User: The target is a ferredoxin family protein from Acidobacteriota.

Target sequence: MANPKIPREKVPWFPTVNYDACIHDRECINFCKNNVFDWNEALDVPEVVNPYNCVLGCDACKQICPSEAISFPSREELRAVVRRLSMEHREAGAEDTARP

Starting antibody Fv, numbered sequentially along each chain: VH: QVQLTESGPGLVAPSQSLSITCTVSGFSLTKYLVHWVRQPPGKGLEWLVVIRRKGKADYNSALKSRLSISKDNSKSQVFLKMNSLQTDDTAMYYCARKSSLDYWGQGTTLTVSS VL: DIELTQSPATLSVTPGDSVSLSCRASQSVRRSLHWYQQKSHESPRLLIKYASELASGIPSRFSGSGSGTDFTLSINSVETEDFGMYFCQQHFGYRYTFGGGTKLEIK

Structure prediction before any mutation:
Amino acid sequence: MANPKIPREKVPWFPTVNYDACIHDRECINFCKNNVFDWNEALDVPEVVNPYNCVLGCDACKQICPSEAISFPSREELRAVVRRLSMEHREAGAEDTARP
Amino acid sequence: QVQLTESGPGLVAPSQSLSITCTVSGFSLTKYLVHWVRQPPGKGLEWLVVIRRKGKADYNSALKSRLSISKDNSKSQVFLKMNSLQTDDTAMYYCARKSSLDYWGQGTTLTVSS
Amino acid sequence: DIELTQSPATLSVTPGDSVSLSCRASQSVRRSLHWYQQKSHESPRLLIKYASELASGIPSRFSGSGSGTDFTLSINSVETEDFGMYFCQQHFGYRYTFGGGTKLEIK
């Protein structure tokens, strides 16, 4: 879970689309309730237009993509980034409980 | 303005090979899928092949052993080759773009006859 | 391979009639189903994309519906320029296929 003191924009958790693997079915756009994607009509592909609307740790759009064209960072990478940013926040002058 | 134009030999003898070209303008082959689709006289449409942005191809499984597709992005041309032609390969051959086939060429007629 | 079955094979109608054309897939194509019109001696023309979305420049008397395996193209008040062939097409998984077509002809 995100540390509420860390801005969402500092955590690089969002989908990446392999456009060559994409089958152009628009299912990721229709599925995502957070408006992370929009359709790029010129390129005929989903574009990640609101990356920070993606809920931290959510990868459901990867699961529904039939061509496996969507990827995310590993959850270990996510935990490492959150831990680092939490330590930097503590050092900037707020007394906080350490987080894993 | 988006255009696709097919060109080919018109008449070919059985057992020989077809080579046809789709010349495109108004868009880049590095960004769009291009398909070949054929239509025998008085019959329906049959999808043949698509070439992807980076050159990977996906073929109609029934015809895969006889088809090959390639492209030259700098010349805006897509090339279709079909081997071992028979009379039932007589058809209009179209190229079209995108997954929804939003633009089509006017087609080129191939007749396979002795 | 996903087969698309169109029915009926032929519809004979009078201008002003409303009609529905069926396209049935052998397995789900979700919404990756498109409709084309082909008039005599012309190339096909995209009418409906993704089951229900009107293509640019297509009159509002055309509409599409369905998802999964059962799809319908409807024409409200057929006009004389609408006579010709209608094809459905799917692209689920880069295995593109067309239906056999429905001929819309004047009665």

All structures and binding outcomes here come from computation, with no experimental measurement behind them.

The first mutant changes heavy-chain Leu33 to Thr, in CDR-H1. How does it fare?

Reply: It is expected to be a weaker binder. Leu33 only grazes the target's His24, and with Thr the complex cannot be modelled reliably, so contacts offer no explanation. Leu stays.

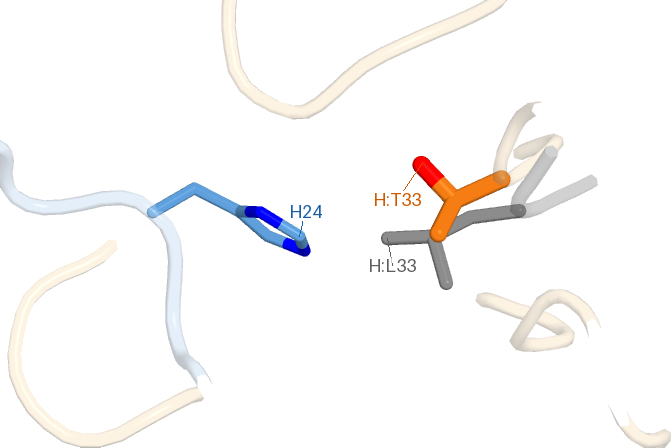
Heavy-chain Leu33 to Thr beside target His24, with the old side chain gray, the new one orange and the target blue. Dashes in these pictures mark polar contacts in a single prediction; only those that persist from model to model count as bonds in the text.

User: What about heavy-chain Leu33 to Trp together with heavy-chain Lys54 to Ser, in CDR-H2?

Reply: The modelled interaction gets stronger, and this mutant becomes the running best. The broad Trp ring rests against the target's Asp20 and His24. Lys54 merely leans on Asp20, whereas Ser hydrogen-bonds to it through both backbone and side chain. Either replacement could be responsible.

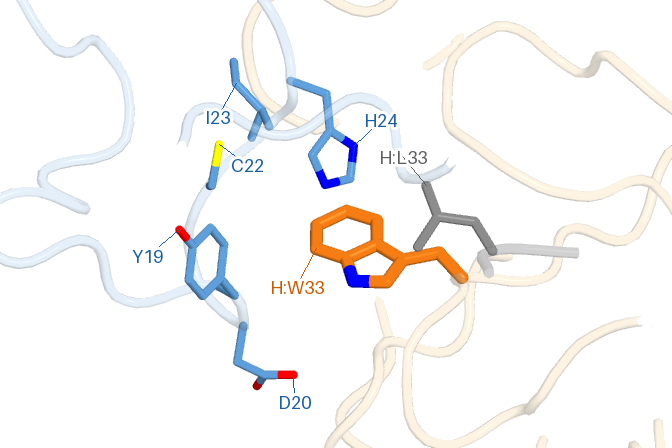
Heavy-chain Leu33 to Trp, with target Asp20, Cys22, Ile23 and His24.

User: And light-chain Tyr50 to Arg, in CDR-L2?

Reply: This ranks lower than the running best, so Tyr stays. Tyr50 hydrogen-bonds to the backbone of the target's His24 and lies against Asp25, Arg26 and Trp39. Arg gains a salt bridge to target Asp44, but gives up the hydrogen bond and the Trp39 contact, and brings positive charge near Arg26. Heavy-chain Lys98 also loses its own bridge to Asp44, so the new one may be only an exchange.

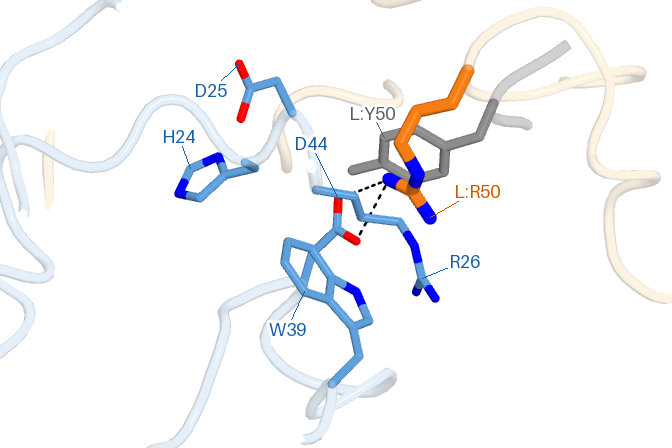
Light-chain Tyr50 to Arg, with target His24, Arg26, Trp39 and Asp44.

User: What does heavy-chain Lys98 to Tyr do, in CDR-H3?

Reply: It is predicted to diminish binding sharply and is dropped. Lys98 forms a salt bridge with the target's Asp44 and hydrogen-bonds to the Glu41 and Ala42 backbone. Tyr instead touches target His24 and bonds to the Leu43 and Asp44 backbone, while heavy-chain Trp33 loses its packing. A neutral ring probably cannot stand in for a positive charge beside this acidic stretch.

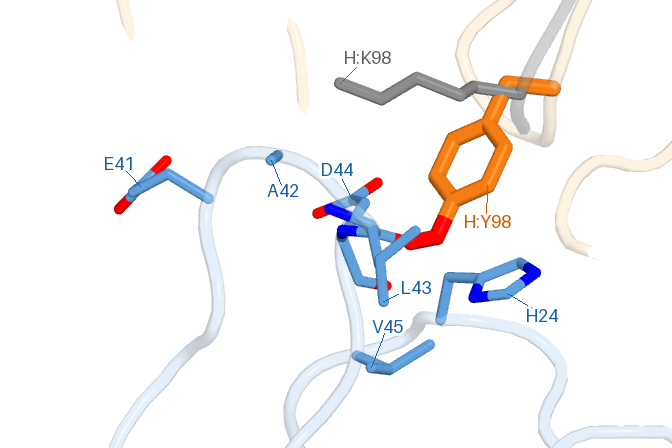
Heavy-chain Lys98 to Tyr, with target His24 and Glu41 through Val45.

User: How about light-chain Tyr50 to Gln?

Reply: Predicted binding is about the same, and Tyr is kept. Gln hydrogen-bonds to the target's backbone at Asp25 instead of His24 and still lies against Arg26. That seems enough to make up for the ring.

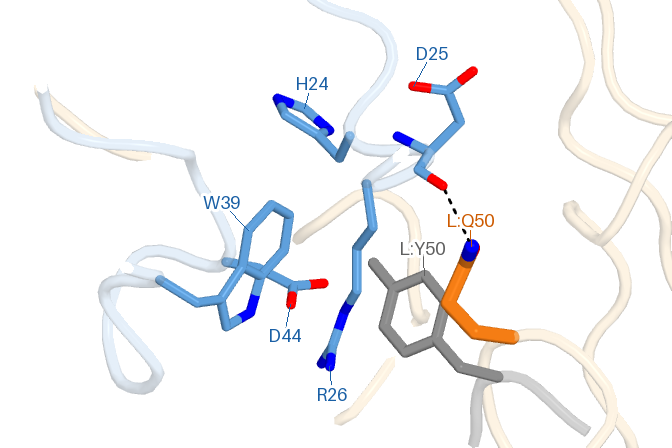
Light-chain Tyr50 to Gln, with target His24, Asp25, Arg26 and Trp39.

User: Next is heavy-chain Tyr32 to Glu, in CDR-H1.

Reply: The mutant ranks about level with the running best and is not carried forward. Tyr32 covers the target's Ala42 and Leu43 and hydrogen-bonds to the Ala42 backbone. Glu hardly reaches either, which suggests those Tyr contacts add little overall.

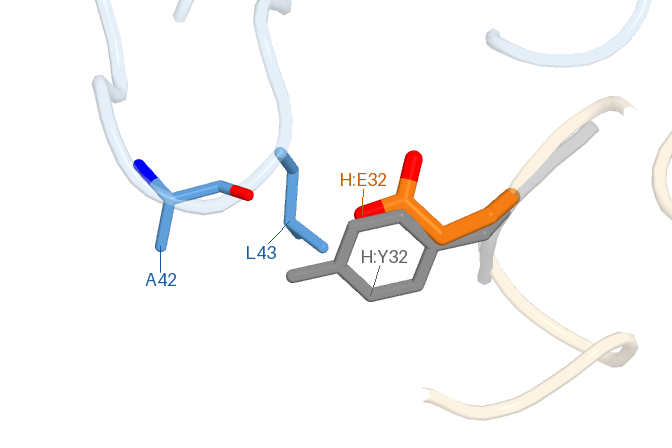
Heavy-chain Tyr32 to Glu, with target Ala42 and Leu43.

User: What happens with light-chain Tyr50 to Ala?

Reply: The modelled interaction gets much weaker, so Tyr remains. No dependable structure emerges, but a methyl group presumably cannot supply the backbone hydrogen bond and the contact with target Arg26 that both Tyr and Gln provide.

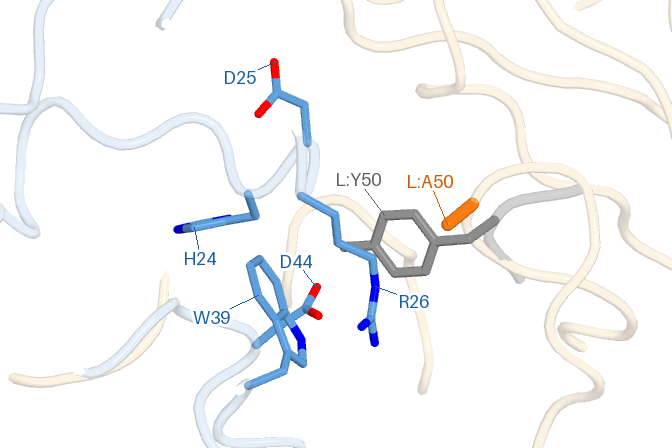
Light-chain Tyr50 to Ala, with target His24, Asp25, Arg26 and Trp39.

User: And heavy-chain Tyr32 to Phe, combined with light-chain Ser32 to Ala in CDR-L1?

Reply: Expected binding hardly changes, and neither replacement is kept. Phe still covers the target's Ala42 and Leu43 without the hydrogen bond, again suggesting that the hydroxyl is dispensable. Light-chain residue 32 only brushes target Asp25, whether Ser or Ala.

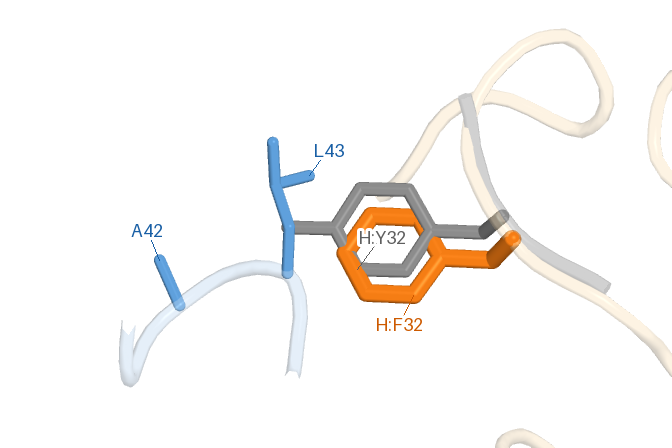
Heavy-chain Tyr32 to Phe, with target Ala42 and Leu43.

User: What about heavy-chain Ser99 to Leu, in CDR-H3?

Reply: A weaker binder is expected, so Ser stays. Ser99 touches the target's His24 and hydrogen-bonds to it. Leu contacts both Ile23 and His24 but cannot make that bond, and heavy-chain Trp33 loses its hold on His24. The spot appears to suit a small polar group.

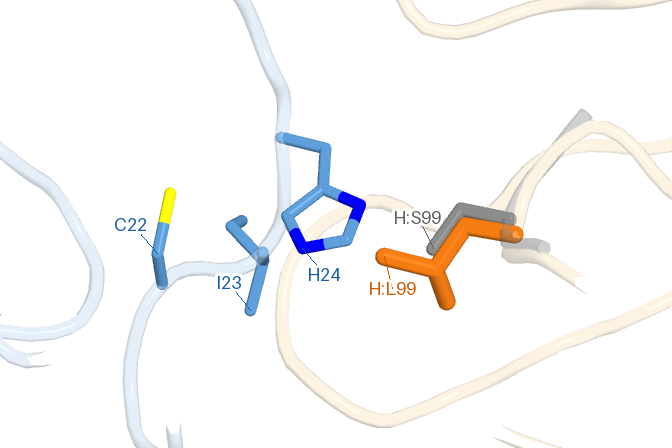
Heavy-chain Ser99 to Leu, with target Cys22, Ile23 and His24.

User: How does heavy-chain Lys98 to His compare?

Reply: It ranks far lower and is set aside. There is no trustworthy model of its contacts. His is shorter than Lys and mostly uncharged at neutral pH, so it probably cannot maintain the salt bridge to the target's Asp44.

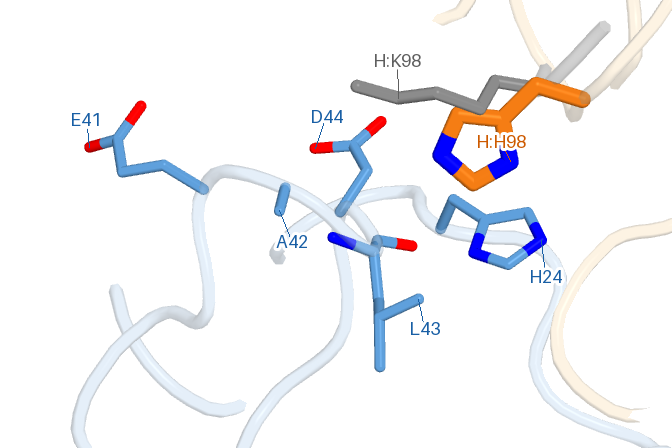
Heavy-chain Lys98 to His, with target Glu41, Ala42 and Asp44.

User: And light-chain His91 to Ser, in CDR-L3?

Reply: This replacement is predicted to boost binding and joins the running best. His91 hydrogen-bonds to the backbone of the target's Ile23, which Ser scarcely reaches, so the direct contacts do not explain the gain. The smaller side chain may let its neighbours settle: light-chain Phe92 now meets Ile23 and light-chain Arg30 forms a salt bridge with target Asp25, although a few other contacts disappear.

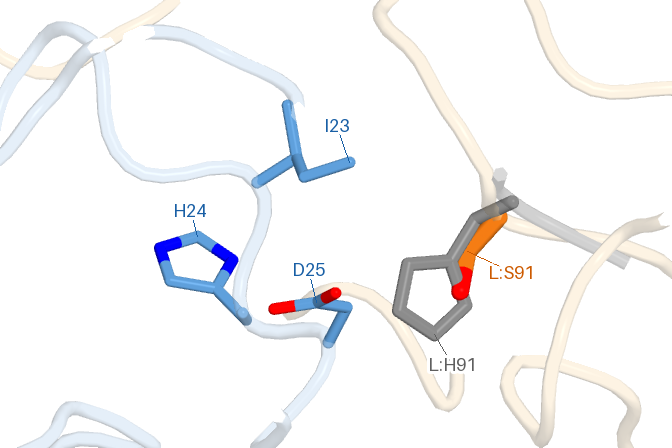
Light-chain His91 to Ser, with target Ile23, His24 and Asp25.

User: What does heavy-chain Tyr32 to Leu do?

Reply: The mutant is expected to be a stronger binder and becomes the running best. Leu gives up the target's Ala42 and keeps a nonpolar contact with Leu43. Nearby, heavy-chain Arg53 gains a hydrogen bond to the Leu43 backbone, Lys98 a salt bridge to target Glu41, and Ser99 a backbone hydrogen bond to target Asp44. A compact hydrophobic side chain may let these loops fit better.

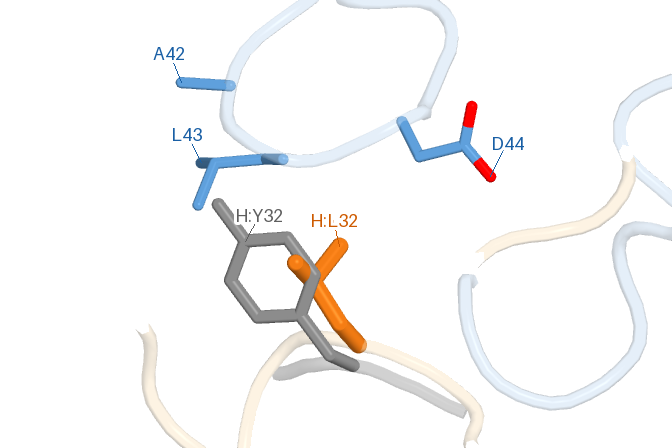
Heavy-chain Tyr32 to Leu, with target Ala42, Leu43 and Asp44.

User: What about light-chain Ser91 to Leu with light-chain Tyr94 to Trp, both in CDR-L3?

Reply: Together they weaken the modelled interaction, and both are dropped. Leu91 reaches the target's His24. Tyr94 lies against target Ala21 and Ile23 and hydrogen-bonds to the Ala21 backbone, whereas Trp touches only Ser67. Light-chain Phe92 also loses target Ile23 and Pro66. Added bulk may unseat the loop, though neither replacement can be singled out.

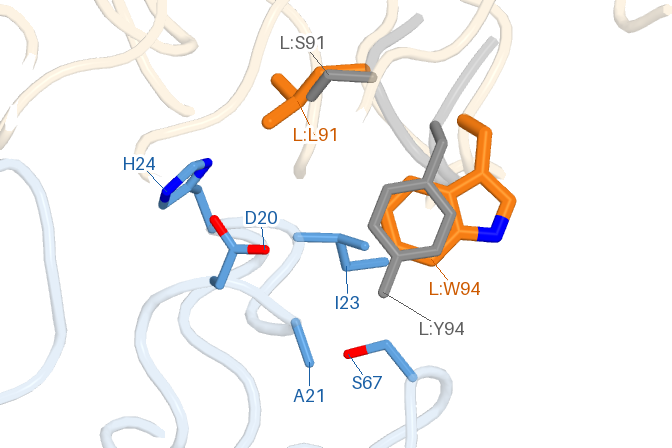
Light-chain Ser91 to Leu and Tyr94 to Trp, with target Ala21, Ile23, His24 and Ser67.

User: And heavy-chain Trp33 to Ala?

Reply: That is predicted to diminish binding, so Trp stays. In the running best the ring sits against the target's Cys22 and His24, while Ala makes no lasting contact. Heavy-chain Arg53 and Ser99 lose hydrogen bonds too. This isolates a contribution from Trp33 and, with the Thr result, suggests that the position needs bulk.

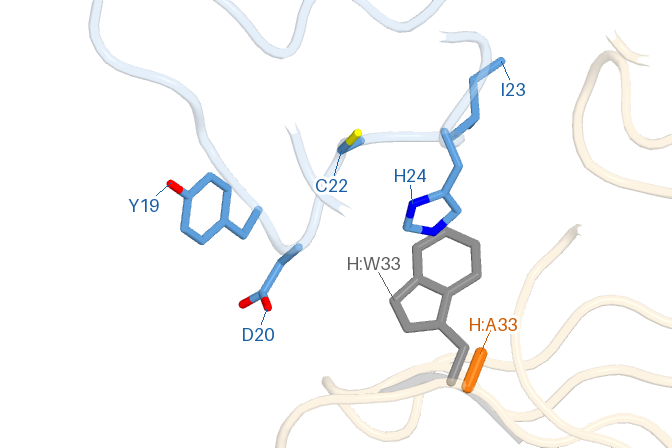
Heavy-chain Trp33 to Ala, with target Cys22, Ile23 and His24.

User: How does light-chain Tyr50 to Gln fare on the present running best?

Reply: Again there is no clear change in predicted binding, and Tyr is retained. The hydrogen bond moves from the target's His24 backbone to that of Asp25, and the Arg26 contact persists. A few heavy-chain contacts vanish without evident cost.

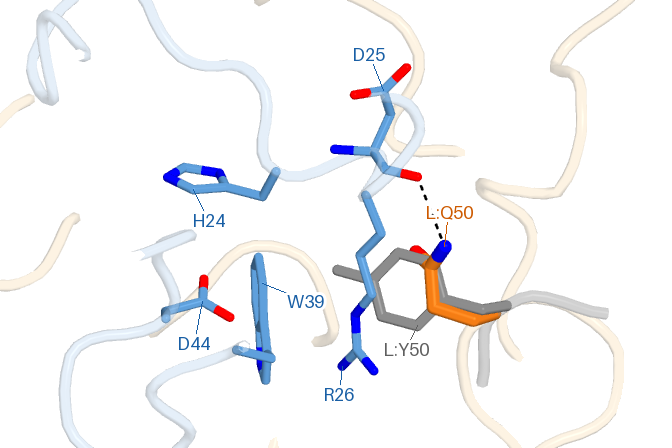
Light-chain Tyr50 to Gln, with target His24, Asp25 and Arg26.

User: What about heavy-chain Leu32 to Trp?

Reply: It ranks lower, so Leu stays. Trp covers the target's Ala42 and Leu43 and hydrogen-bonds to the Ala42 backbone, much as Tyr does. Heavy-chain Lys98 switches its salt bridge from target Glu41 to Asp44, and the Arg53 and Ser99 bonds that came with Leu disappear. A large ring seems to favor a less productive arrangement.

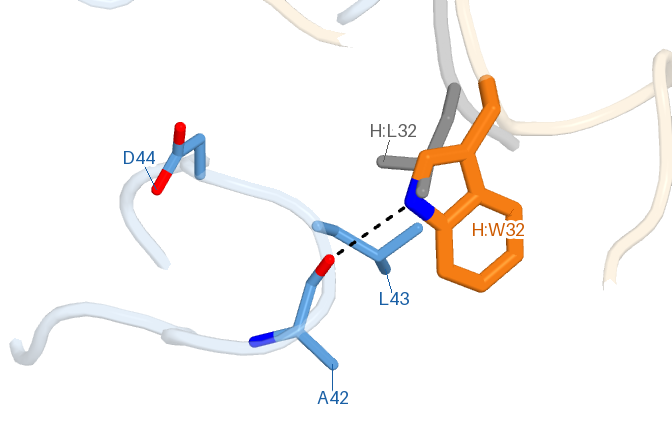
Heavy-chain Leu32 to Trp, with target Ala42, Leu43 and Asp44.

User: And heavy-chain Arg53 to Tyr, in CDR-H2, together with heavy-chain Lys98 to Ser?

Reply: This mutant is expected to be a much weaker binder and is dropped. Tyr53 still contacts the target's Tyr19 and Asp20 but lacks Arg's hydrogen bond to the Leu43 backbone. Ser98 hydrogen-bonds to target Asp44 but loses both the salt bridge and the backbone bond to Glu41. Losing Lys98 is a plausible cause, given the other replacements there, but Tyr53 may contribute.

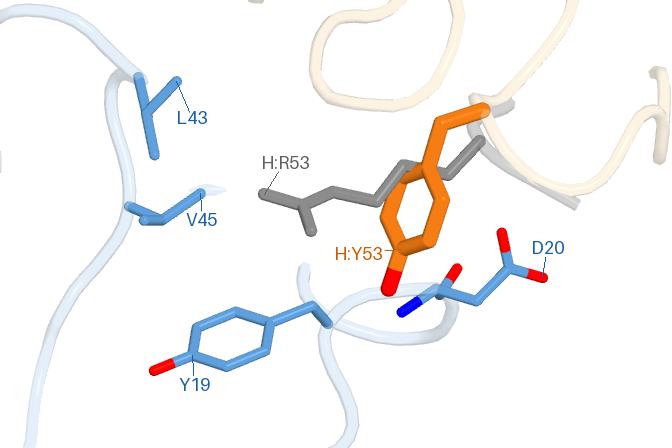
Heavy-chain Arg53 to Tyr, with target Tyr19, Asp20 and Leu43.

User: What does heavy-chain Lys31 to Ser do, in CDR-H1?

Reply: The modelled interaction is essentially unchanged, and Lys is kept. Lys31 rests on the target's Leu43, which Ser only skims. That contact may be minor, or offset by a new salt bridge between heavy-chain Arg52 and target Asp20.

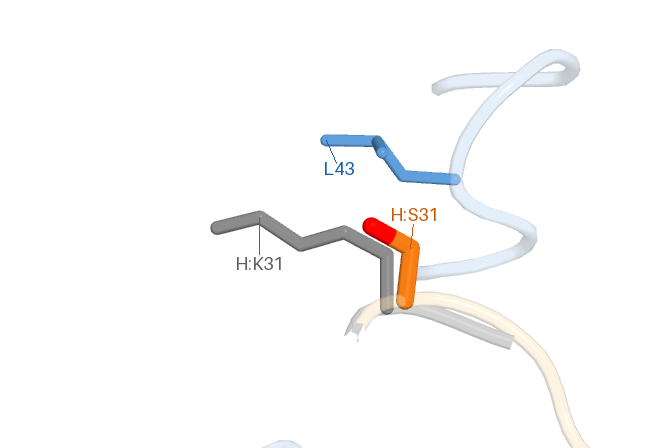
Heavy-chain Lys31 to Ser, with target Leu43.

User: Which design is best overall?

Reply: The one carrying heavy-chain Tyr32 to Leu, Leu33 to Trp and Lys54 to Ser, plus light-chain His91 to Ser. It is predicted to bind far more strongly than the starting antibody.

Final sequence: VH: QVQLTESGPGLVAPSQSLSITCTVSGFSLTKLWVHWVRQPPGKGLEWLVVIRRSGKADYNSALKSRLSISKDNSKSQVFLKMNSLQTDDTAMYYCARKSSLDYWGQGTTLTVSS VL: DIELTQSPATLSVTPGDSVSLSCRASQSVRRSLHWYQQKSHESPRLLIKYASELASGIPSRFSGSGSGTDFTLSINSVETEDFGMYFCQQSFGYRYTFGGGTKLEIK

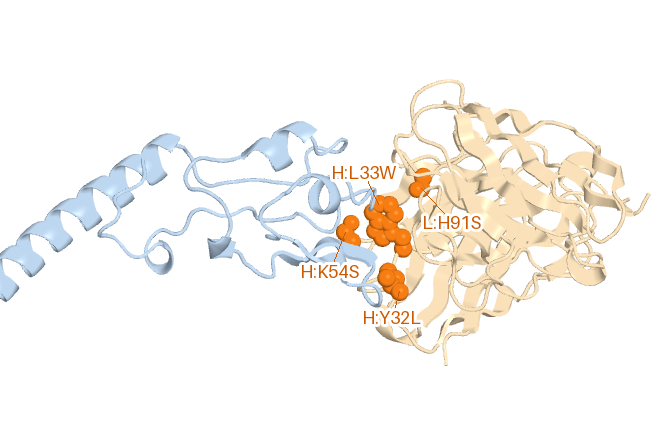
The final complex, with the target pale blue, the antibody pale orange and the replaced side chains as orange spheres.

User: What does this target want from a binder?

Reply: The predictions favor a grip on two target stretches, Tyr19 to Glu27 and Glu41 to Asp44. On the heavy chain, they favor positively charged Lys98 beside the target's Glu41 and Asp44, bulky Trp33 and small, polar Ser99 against His24, and compact, nonpolar Leu32 against Leu43. Heavy-chain Ser54 hydrogen-bonds to target Asp20, though its benefit is not isolated.

On the light chain, they favor small Ser91 near the target's Ile23, leaving Phe92 and Tyr94 in contact with it. Position 50 suits a neutral residue such as Tyr or Gln that can hydrogen-bond to the target's backbone and lie against Arg26.

The predictions argue against removing the charge at heavy-chain 98, shrinking heavy-chain 33, placing Trp at heavy-chain 32 or Leu at heavy-chain 99, using Arg or Ala at light-chain 50, and enlarging light-chain 91 and 94 together.